The target is a Clathrin/coatomer adaptor adaptin-like N-terminal domain-containing protein from Eumetazoa.

Target sequence: MTDSKYFTTTKKGEIFELKSELNNDKKEKKKEAVKKVIASMTVGKDVSALFPDVVNCMQTDNLELKKLVYLYLMNYAKSQPDMAIMAVNTFVKDCEDPNPLIRALAVRTMGCIRVDKITEYLCEPLRKCLKDEDPYVRKTAAVCVAKLYDISSGVNRQCQVLPYHCFLWCSTLG

Starting minibinder sequence: GPEAELRAEVRRRFNEVFERAVRLADMDEFQELVQIMRAVASAKDPRVQERILERLEARVDEIERAQ

Here is the predicted structure of the unmutated complex.
Amino acid sequence: MTDSKYFTTTKKGEIFELKSELNNDKKEKKKEAVKKVIASMTVGKDVSALFPDVVNCMQTDNLELKKLVYLYLMNYAKSQPDMAIMAVNTFVKDCEDPNPLIRALAVRTMGCIRVDKITEYLCEPLRKCLKDEDPYVRKTAAVCVAKLYDISSGVNRQCQVLPYHCFLWCSTLG
Amino acid sequence: GPEAELRAEVRRRFNEVFERAVRLADMDEFQELVQIMRAVASAKDPRVQERILERLEARVDEIERAQ
């Protein structure tokens, strides 16, 4: 079934073959492999065994590939603490990338995180991006802070038991 | 047969809309789309899958127009 690229199926999501494709030297083949991983993940398959191979694809200047890896990380950050920590490390690194489009992508992704456990670790990267030299990154960071503030359960600017200390720290600047 | 053809058509349209979703949706939008895509995959009847897929395609069309 040559046209069953993303939709189904147990056999086509076989971990070993995806692992091999993720380690291909060609960028376009890596991109297609990550898309297959995302598709399997989207339909409910457990692809967490591919985590090291997918994360290795982060070492790229390609925005589309990096977005795909972020989609993977965000899915597993919710349920797996080790992957949540790796996601934080990835976002912190990308917030310092010389390319403002990569910095903005990382910031936008952080604003979509709904994992209490890692929200506090995002305060410093968000604060840096609010002062970024690029106006698009600054705008993106401001939207990110607002989104994270809106999903918080409190309005107190001081540290709380809830995940608000990240927001407090960031929003005392504005 | 007609059912096999419908299943093939559903697969083709799903693959196409998935490609569009990855390209067009931001992270919040994509997570919304994931729920619809999972519903397509969970349905066993290809006619039900097609109805859900129409909803998915419409949502991706909205996302595209908003850009």
């Amino acid at each position: 079934m040559t046209d069953s690229k993303y939709f189904t199926t147990t056999k086509k999501g076989e971990i070993f073959e995806l692992k091999s494709e993720l380690n291909n030297d060609k960028k376009e083949k890596k991109k297609e492999a990550v898309k297959k991983v995302i598709a399997s993940m989207t339909v409910g398959k457990d692809v967490s065994a591919l985590f090291p191979d997918v994360v290795n694809c982060m070492q790229t200047d390609n925005l589309e590939l990096k977005k795909l890896v972020y989609l993977y990380l965000m899915n597993y950050a919710k349920s797996q603490p080790d992957m949540a920590i790796m996601a934080v490390n990835t976002f912190v690194k990308d917030c310092e990338d010389p390319n403002p489009l990569i910095r903005a992508l990382a910031v936008r992704t952080m604003g979509c995180i709904r994992v209490d456990k890692i929200t506090e670790y995002l305060c410093e990267p968000l604060r840096k991006c609010l002062k970024d030299e690029d106006p698009y990154v600054r705008k993106t960071a401001a939207v990110c802070v607002a989104k994270l503030y809106d999903i918080s359960s409190g309005v107190n600017r001081q540290c709380q038991v809830l995940p608000y200390h990240c927001f407090l720290w960031c929003s005392t600047l504005g | 047969g007609p059912e096999a053809e419908l299943r093939a058509e559903v697969r083709r349209r799903f693959n196409e809309v998935f490609e569009r979703a990855v390209r067009l949706a931001d992270m919040d939008e994509f997570q919304e789309l994931v729920q619809i895509m999972r519903a397509v995959a969970s349905a066993k009847d290809p006619r039900v899958q097609e109805r859900i897929l129409e909803r998915l395609e419409a949502r991706v069309d909205e996302i595209e127009r908003a850009q």

All structures and outcomes here come from computational prediction, and none has been confirmed by experiment.

What does D28L, in the binder's second helix, do to the starting design?

Result: The prediction is essentially unchanged, and the starting design remains the parent. Asp28 forms salt bridges with the target's Arg114 and Lys147; leucine gives these up but rests against target Cys112 and Lys147. Either the bridges contribute little or the nonpolar contact makes up for them.

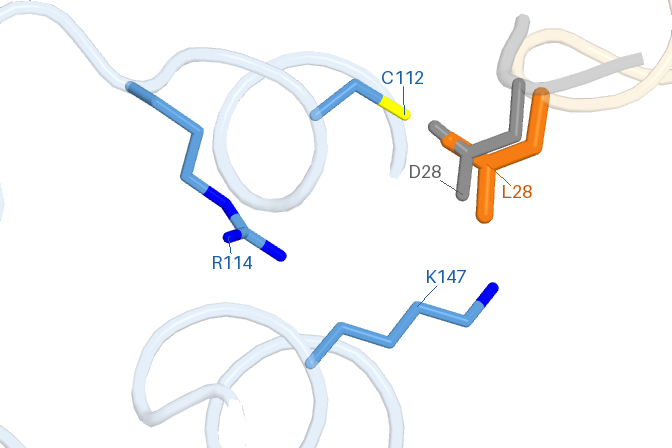
D28L near target Cys112, Arg114 and Lys147, with the old side chain in gray, the new one in orange and target residues in blue. These views use one predicted model apiece and draw its polar contacts as dashes; the discussion ignores those that don't recur across predictions.

How does F18I, in the first helix, fare?

Result: The design is a far poorer predicted binder and is dropped. Phe18 lies against the target's Tyr6, Lys35, Ile38 and Ala39, whereas isoleucine only grazes target Thr42 and Val43. The shorter, branched side chain probably cannot fill the space that the ring occupies between the target's loop and helix.

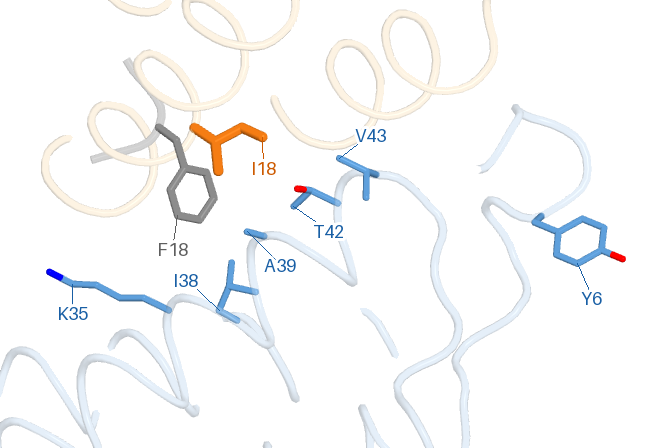
F18I with target Tyr6, Lys35, Ile38, Ala39, Thr42 and Val43.

What happens when F30Y and R38F are made together in the second helix?

Result: The pair is expected to hurt, so the parent stays. Tyr30 keeps the contact with target Leu71 but loses Ile38. Phe38 touches target Val43 and cannot make arginine's hydrogen bonds to the backbone of target Met41 and Thr42. Either replacement could be responsible.

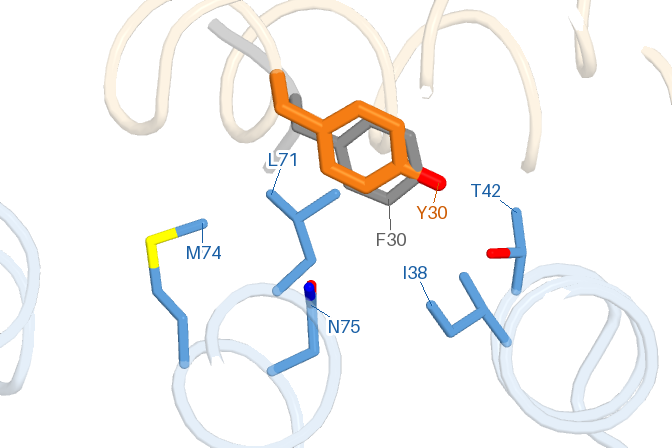
F30Y among target Ile38, Thr42, Leu71 and Met74.

What about F18L combined with Q31R?

Result: This design comes out behind in the prediction. Of the target residues around the old ring, Leu18 holds only Ala39. Arg31 gains a hydrogen bond to the backbone of target Cys112 but brings its positive charge near target Arg114. Lost packing would fit the F18I result, although repulsion may also contribute.

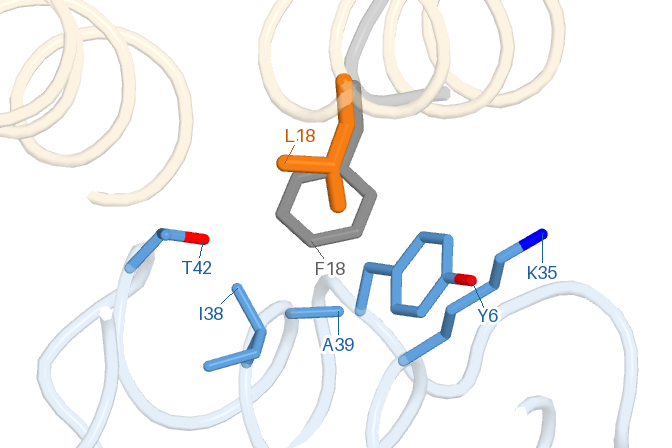
F18L with target Tyr6, Lys35, Ile38 and Ala39.

How does N15M, in the first helix, affect the complex?

Result: It is predicted to destabilize the complex and is not kept. Asn15 hydrogen bonds to the backbone of Tyr6 and Phe7 in the target's N-terminal loop. Methionine has no amide to do this and meets target Ala39 instead, while binder Phe18 loses touch with target Tyr6. The loop's backbone seems to need a polar partner.

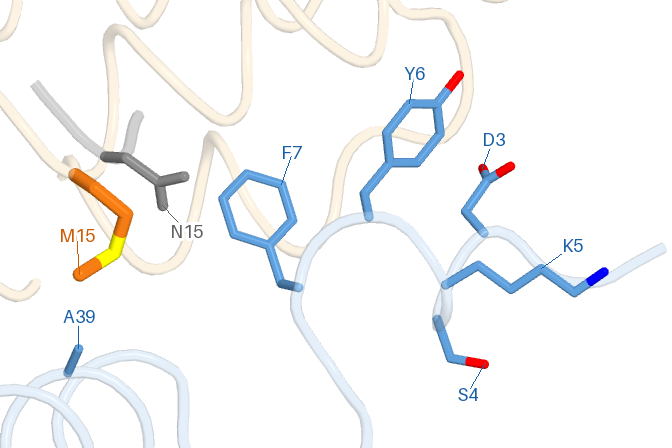
N15M beside target Lys5, Tyr6, Phe7 and Ala39.

What does F14M do, one position earlier?

Result: The design is a better predicted binder and becomes the parent. Met14 touches target Phe7, as Phe14 does. Around that target ring, binder Phe18 gains contact while binder Arg11 and Val40 lose it. Flexible methionine may let the rings settle together more comfortably, though the contacts alone do not establish this.

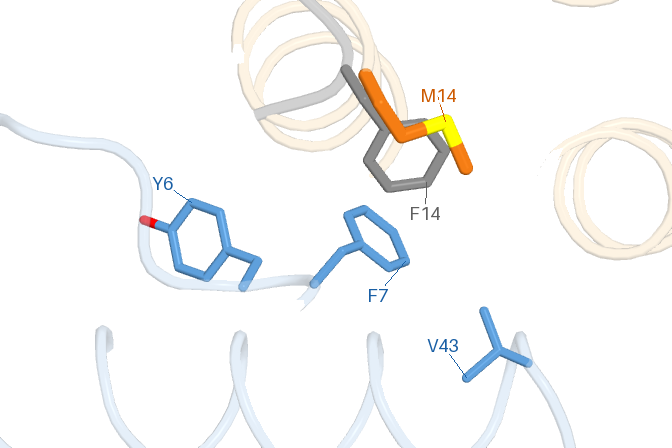
F14M with target Tyr6, Phe7 and Val43.

With Met14 in place, what is the effect of N15P?

Result: It is computed to be strongly unfavorable. In this parent, Asn15 hydrogen bonds to target Ser4 and to the backbone of Tyr6 and Phe7. Proline touches target Ser4 and Phe7 but makes none of those bonds, and it may also distort the first helix. As with methionine, nonpolar contact appears to be no substitute for the amide.

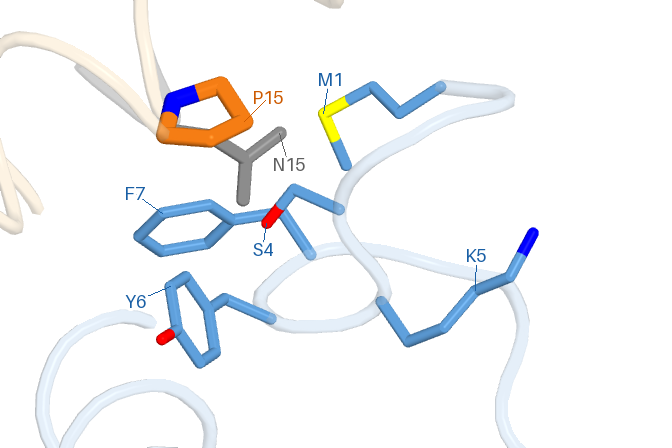
N15P beside target Ser4, Tyr6 and Phe7.

How do V22E and V34L, one in each helix, compare with the parent?

Result: The design comes out about level in the prediction and is not adopted. Glu22 trades valine's contact with target Leu68, and a backbone hydrogen bond to target Lys67, for a salt bridge with target Lys35. Binder Glu19 loses its own bridge to that lysine. Position 34 shifts from target Thr42 to Ile38. Gains and losses may simply cancel.

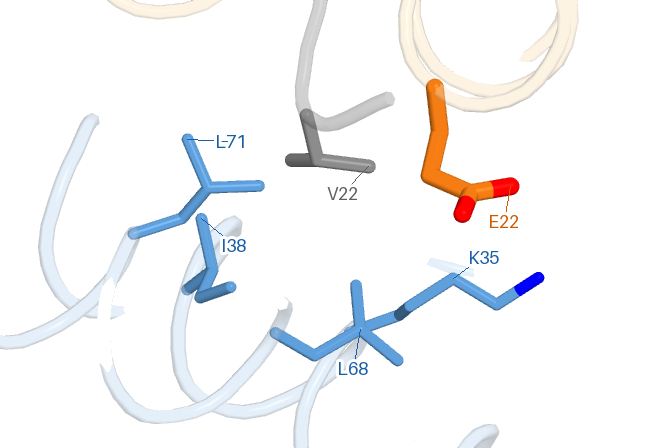
V22E with target Lys35, Ile38, Leu68 and Leu71.

What follows from placing glutamates in the second helix with Q31E and V34E?

Result: Predicted binding is about the same, and the parent is retained. Gln31 only brushes target Met74 and Lys78, whereas Glu31 forms a salt bridge with that lysine. Glu34 sits against target Thr42, as valine does. An added salt bridge need not bring a net gain, perhaps because charged groups must shed water to pair up.

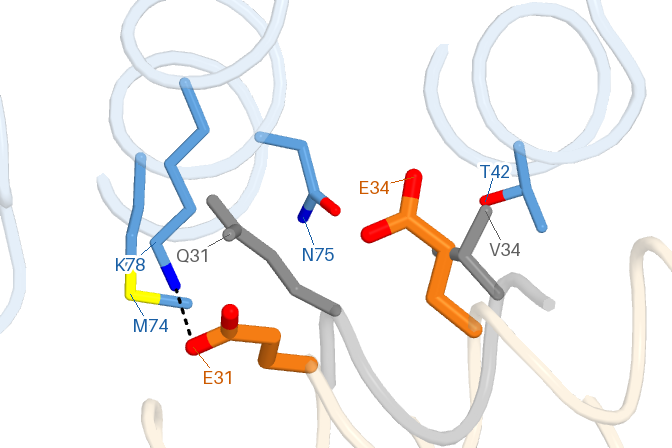
Q31E and V34E with target Thr42, Met74, Asn75 and Lys78.

How does F18I behave when accompanied by V22I?

Result: The design falls far behind in the prediction. Ile18 reaches target Tyr6 and Ala39 but loses Phe7, Lys35 and Ile38. Ile22 keeps valine's contacts and adds target Ile38. Since F18I alone is strongly unfavorable in the starting design, the missing ring is the likelier cause.

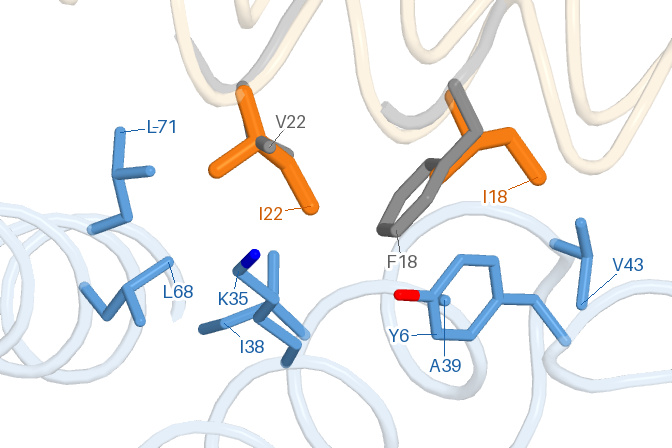
F18I and V22I with target Tyr6, Lys35, Ile38, Ala39 and Leu68.

What does E19I do in the first helix?

Result: This replacement is expected to hurt. Glu19 hydrogen bonds to target Tyr6 and pairs with target Lys35, although it also lies near the negative charge of target Glu32. Isoleucine merely leans on the tyrosine. The polar interactions seem to be worth more than relief from that repulsion.

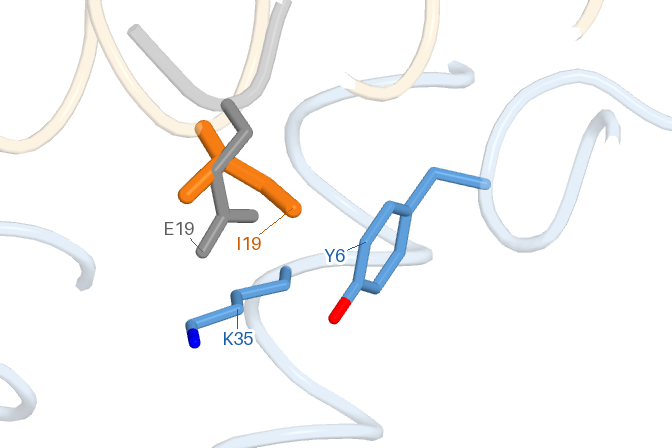
E19I with target Tyr6 and Lys35.

And V22K, a turn further along the same helix?

Result: The design is a much poorer predicted binder. It cannot be placed reliably on the target, so there are no new contacts to interpret. Val22 sits against target Leu68, in a region that also holds the target's Lys35 and Lys67, and another positive charge could plausibly be unwelcome there.

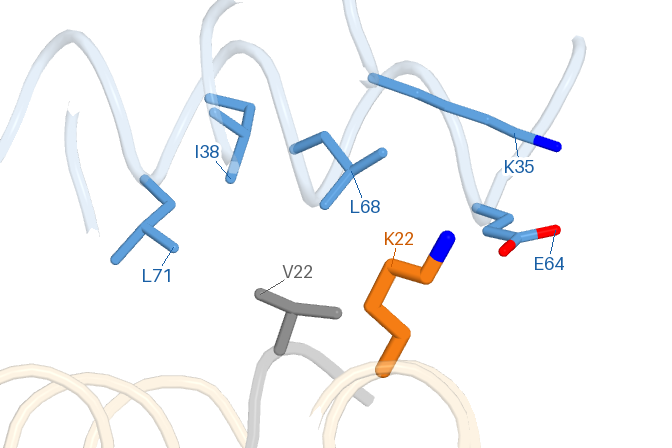
V22K with target Lys35, Ile38, Glu64 and Leu68.

What happens when M14F is paired with M27D, in the second helix?

Result: Together they are predicted to destabilize the complex greatly. Phe14 still touches target Phe7, but it undoes an earlier gain. Met27 spreads over target Tyr70, Leu71, Met74 and Cys112, while aspartate loses Tyr70 and Leu71. A short, charged side chain probably suits this largely nonpolar patch badly, though its share of the loss is not isolated.

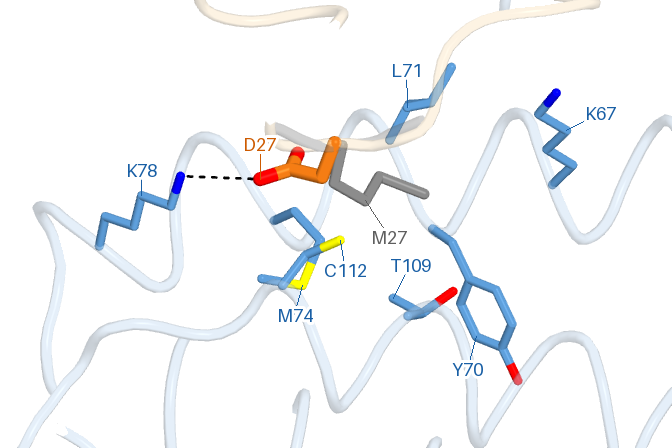
M27D with target Tyr70, Leu71, Met74 and Cys112.

What is the effect of R38K, which exchanges one positive side chain for another?

Result: It is computed to be unfavorable, and the parent stands. Arg38 hydrogen bonds to the backbone of target Met41 and Thr42, whereas lysine only rests against Thr42. Positive charge alone therefore seems insufficient, and the shape and hydrogen-bonding groups of the side chain may matter more.

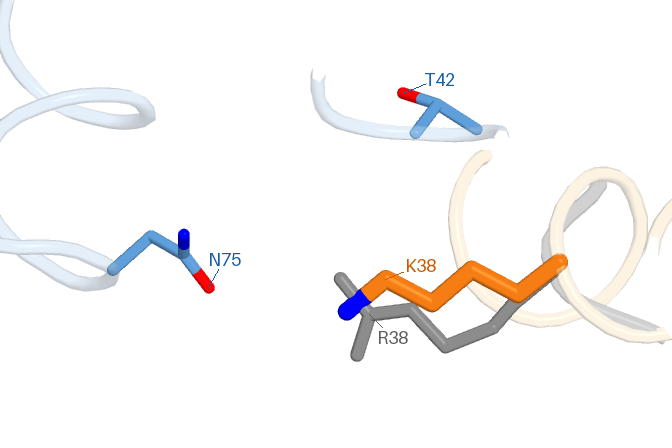
R38K near target Thr42 and Asn75, with the old binder laid onto the new pose.

How does the parent respond to E19D with Q31I?

Result: The design comes out ahead in the prediction, and both replacements are carried forward. Asp19 keeps the salt bridge to target Lys35 and is no longer close to target Glu32, though it now touches target Tyr6 without a hydrogen bond. Ile31 settles against target Met74, which glutamine hardly reaches. Less repulsion, better nonpolar packing or both could explain the gain.

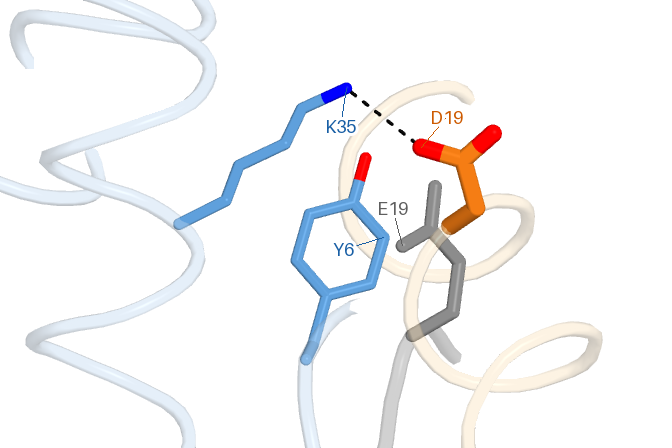
E19D with target Tyr6 and Lys35.

What do V22I and R38Q do to this new parent?

Result: They are predicted to stabilize the complex, and this design becomes the parent. Ile22 meets target Lys35, Glu64 and Leu68, as valine does, and may fill the space more fully. Gln38 lies against target Thr42 without arginine's hydrogen bond to its backbone, and binder Val34 gains contact with target Leu71. That hydrogen bond seems dispensable here, but neither replacement can be credited alone.

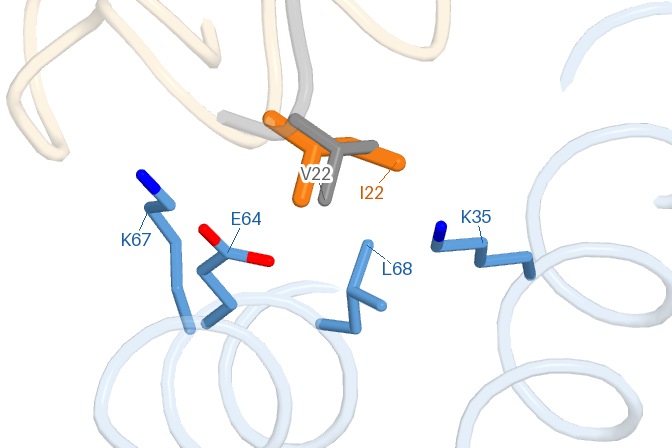
V22I with target Lys35, Glu64, Lys67 and Leu68.

What comes of M14Y together with I22E?

Result: The pair is expected to hurt severely and is discarded. The prediction gives no dependable arrangement of the complex, so contacts cannot explain the loss. Tyrosine puts a bulky ring where Met14 meets target Phe7, and glutamate puts a charge where Ile22 meets target Leu68. Because Glu22 is tolerated alongside V34L in an earlier parent, it cannot simply be assigned the blame.

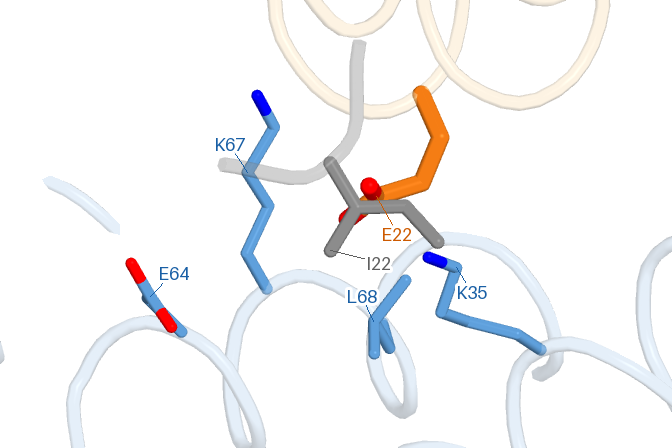
I22E with target Lys35, Glu64, Lys67 and Leu68.

Which design is the best overall?

It carries F14M, E19D, V22I, Q31I and R38Q. It is a far better predicted binder than the starting design, and its interface is modelled with confidence.

Final sequence: GPEAELRAEVRRRMNEVFDRAIRLADMDEFIELVQIMQAVASAKDPRVQERILERLEARVDEIERAQ

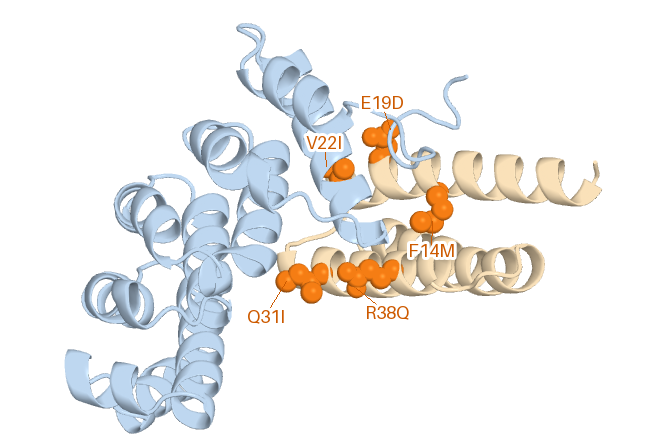
The whole final complex, with the target in pale blue, the binder in pale orange and the side chains that differ from the start as orange spheres.

What does this target want from a binder?

In the binder's first helix, the predictions favor an aromatic Phe18 spanning the target's N-terminal loop and the helix bearing Lys35, Ile38 and Ala39, with the amide of binder Asn15 bonding to that loop's backbone. They prefer methionine to phenylalanine at position 14, against target Phe7. They also favor an acidic side chain at 19 for target Lys35, and the best design has a branched, nonpolar one at 22, beside target Leu68.

In the second helix, the favored design presents nonpolar Met27, Phe30, Ile31 and Val34 to the target surface around Leu71 and Met74, with Gln38 against target Thr42. Evidence for these choices comes from paired replacements, so their individual worth is less certain. Salt bridges from positions 28 and 31 show no clear benefit.

The predictions argue against smaller aliphatic residues at binder position 18, methionine or proline at 15, isoleucine at 19, and lysine at 22 or 38. More tentatively, they also disfavor an acid at 27, where the target offers a mostly nonpolar surface.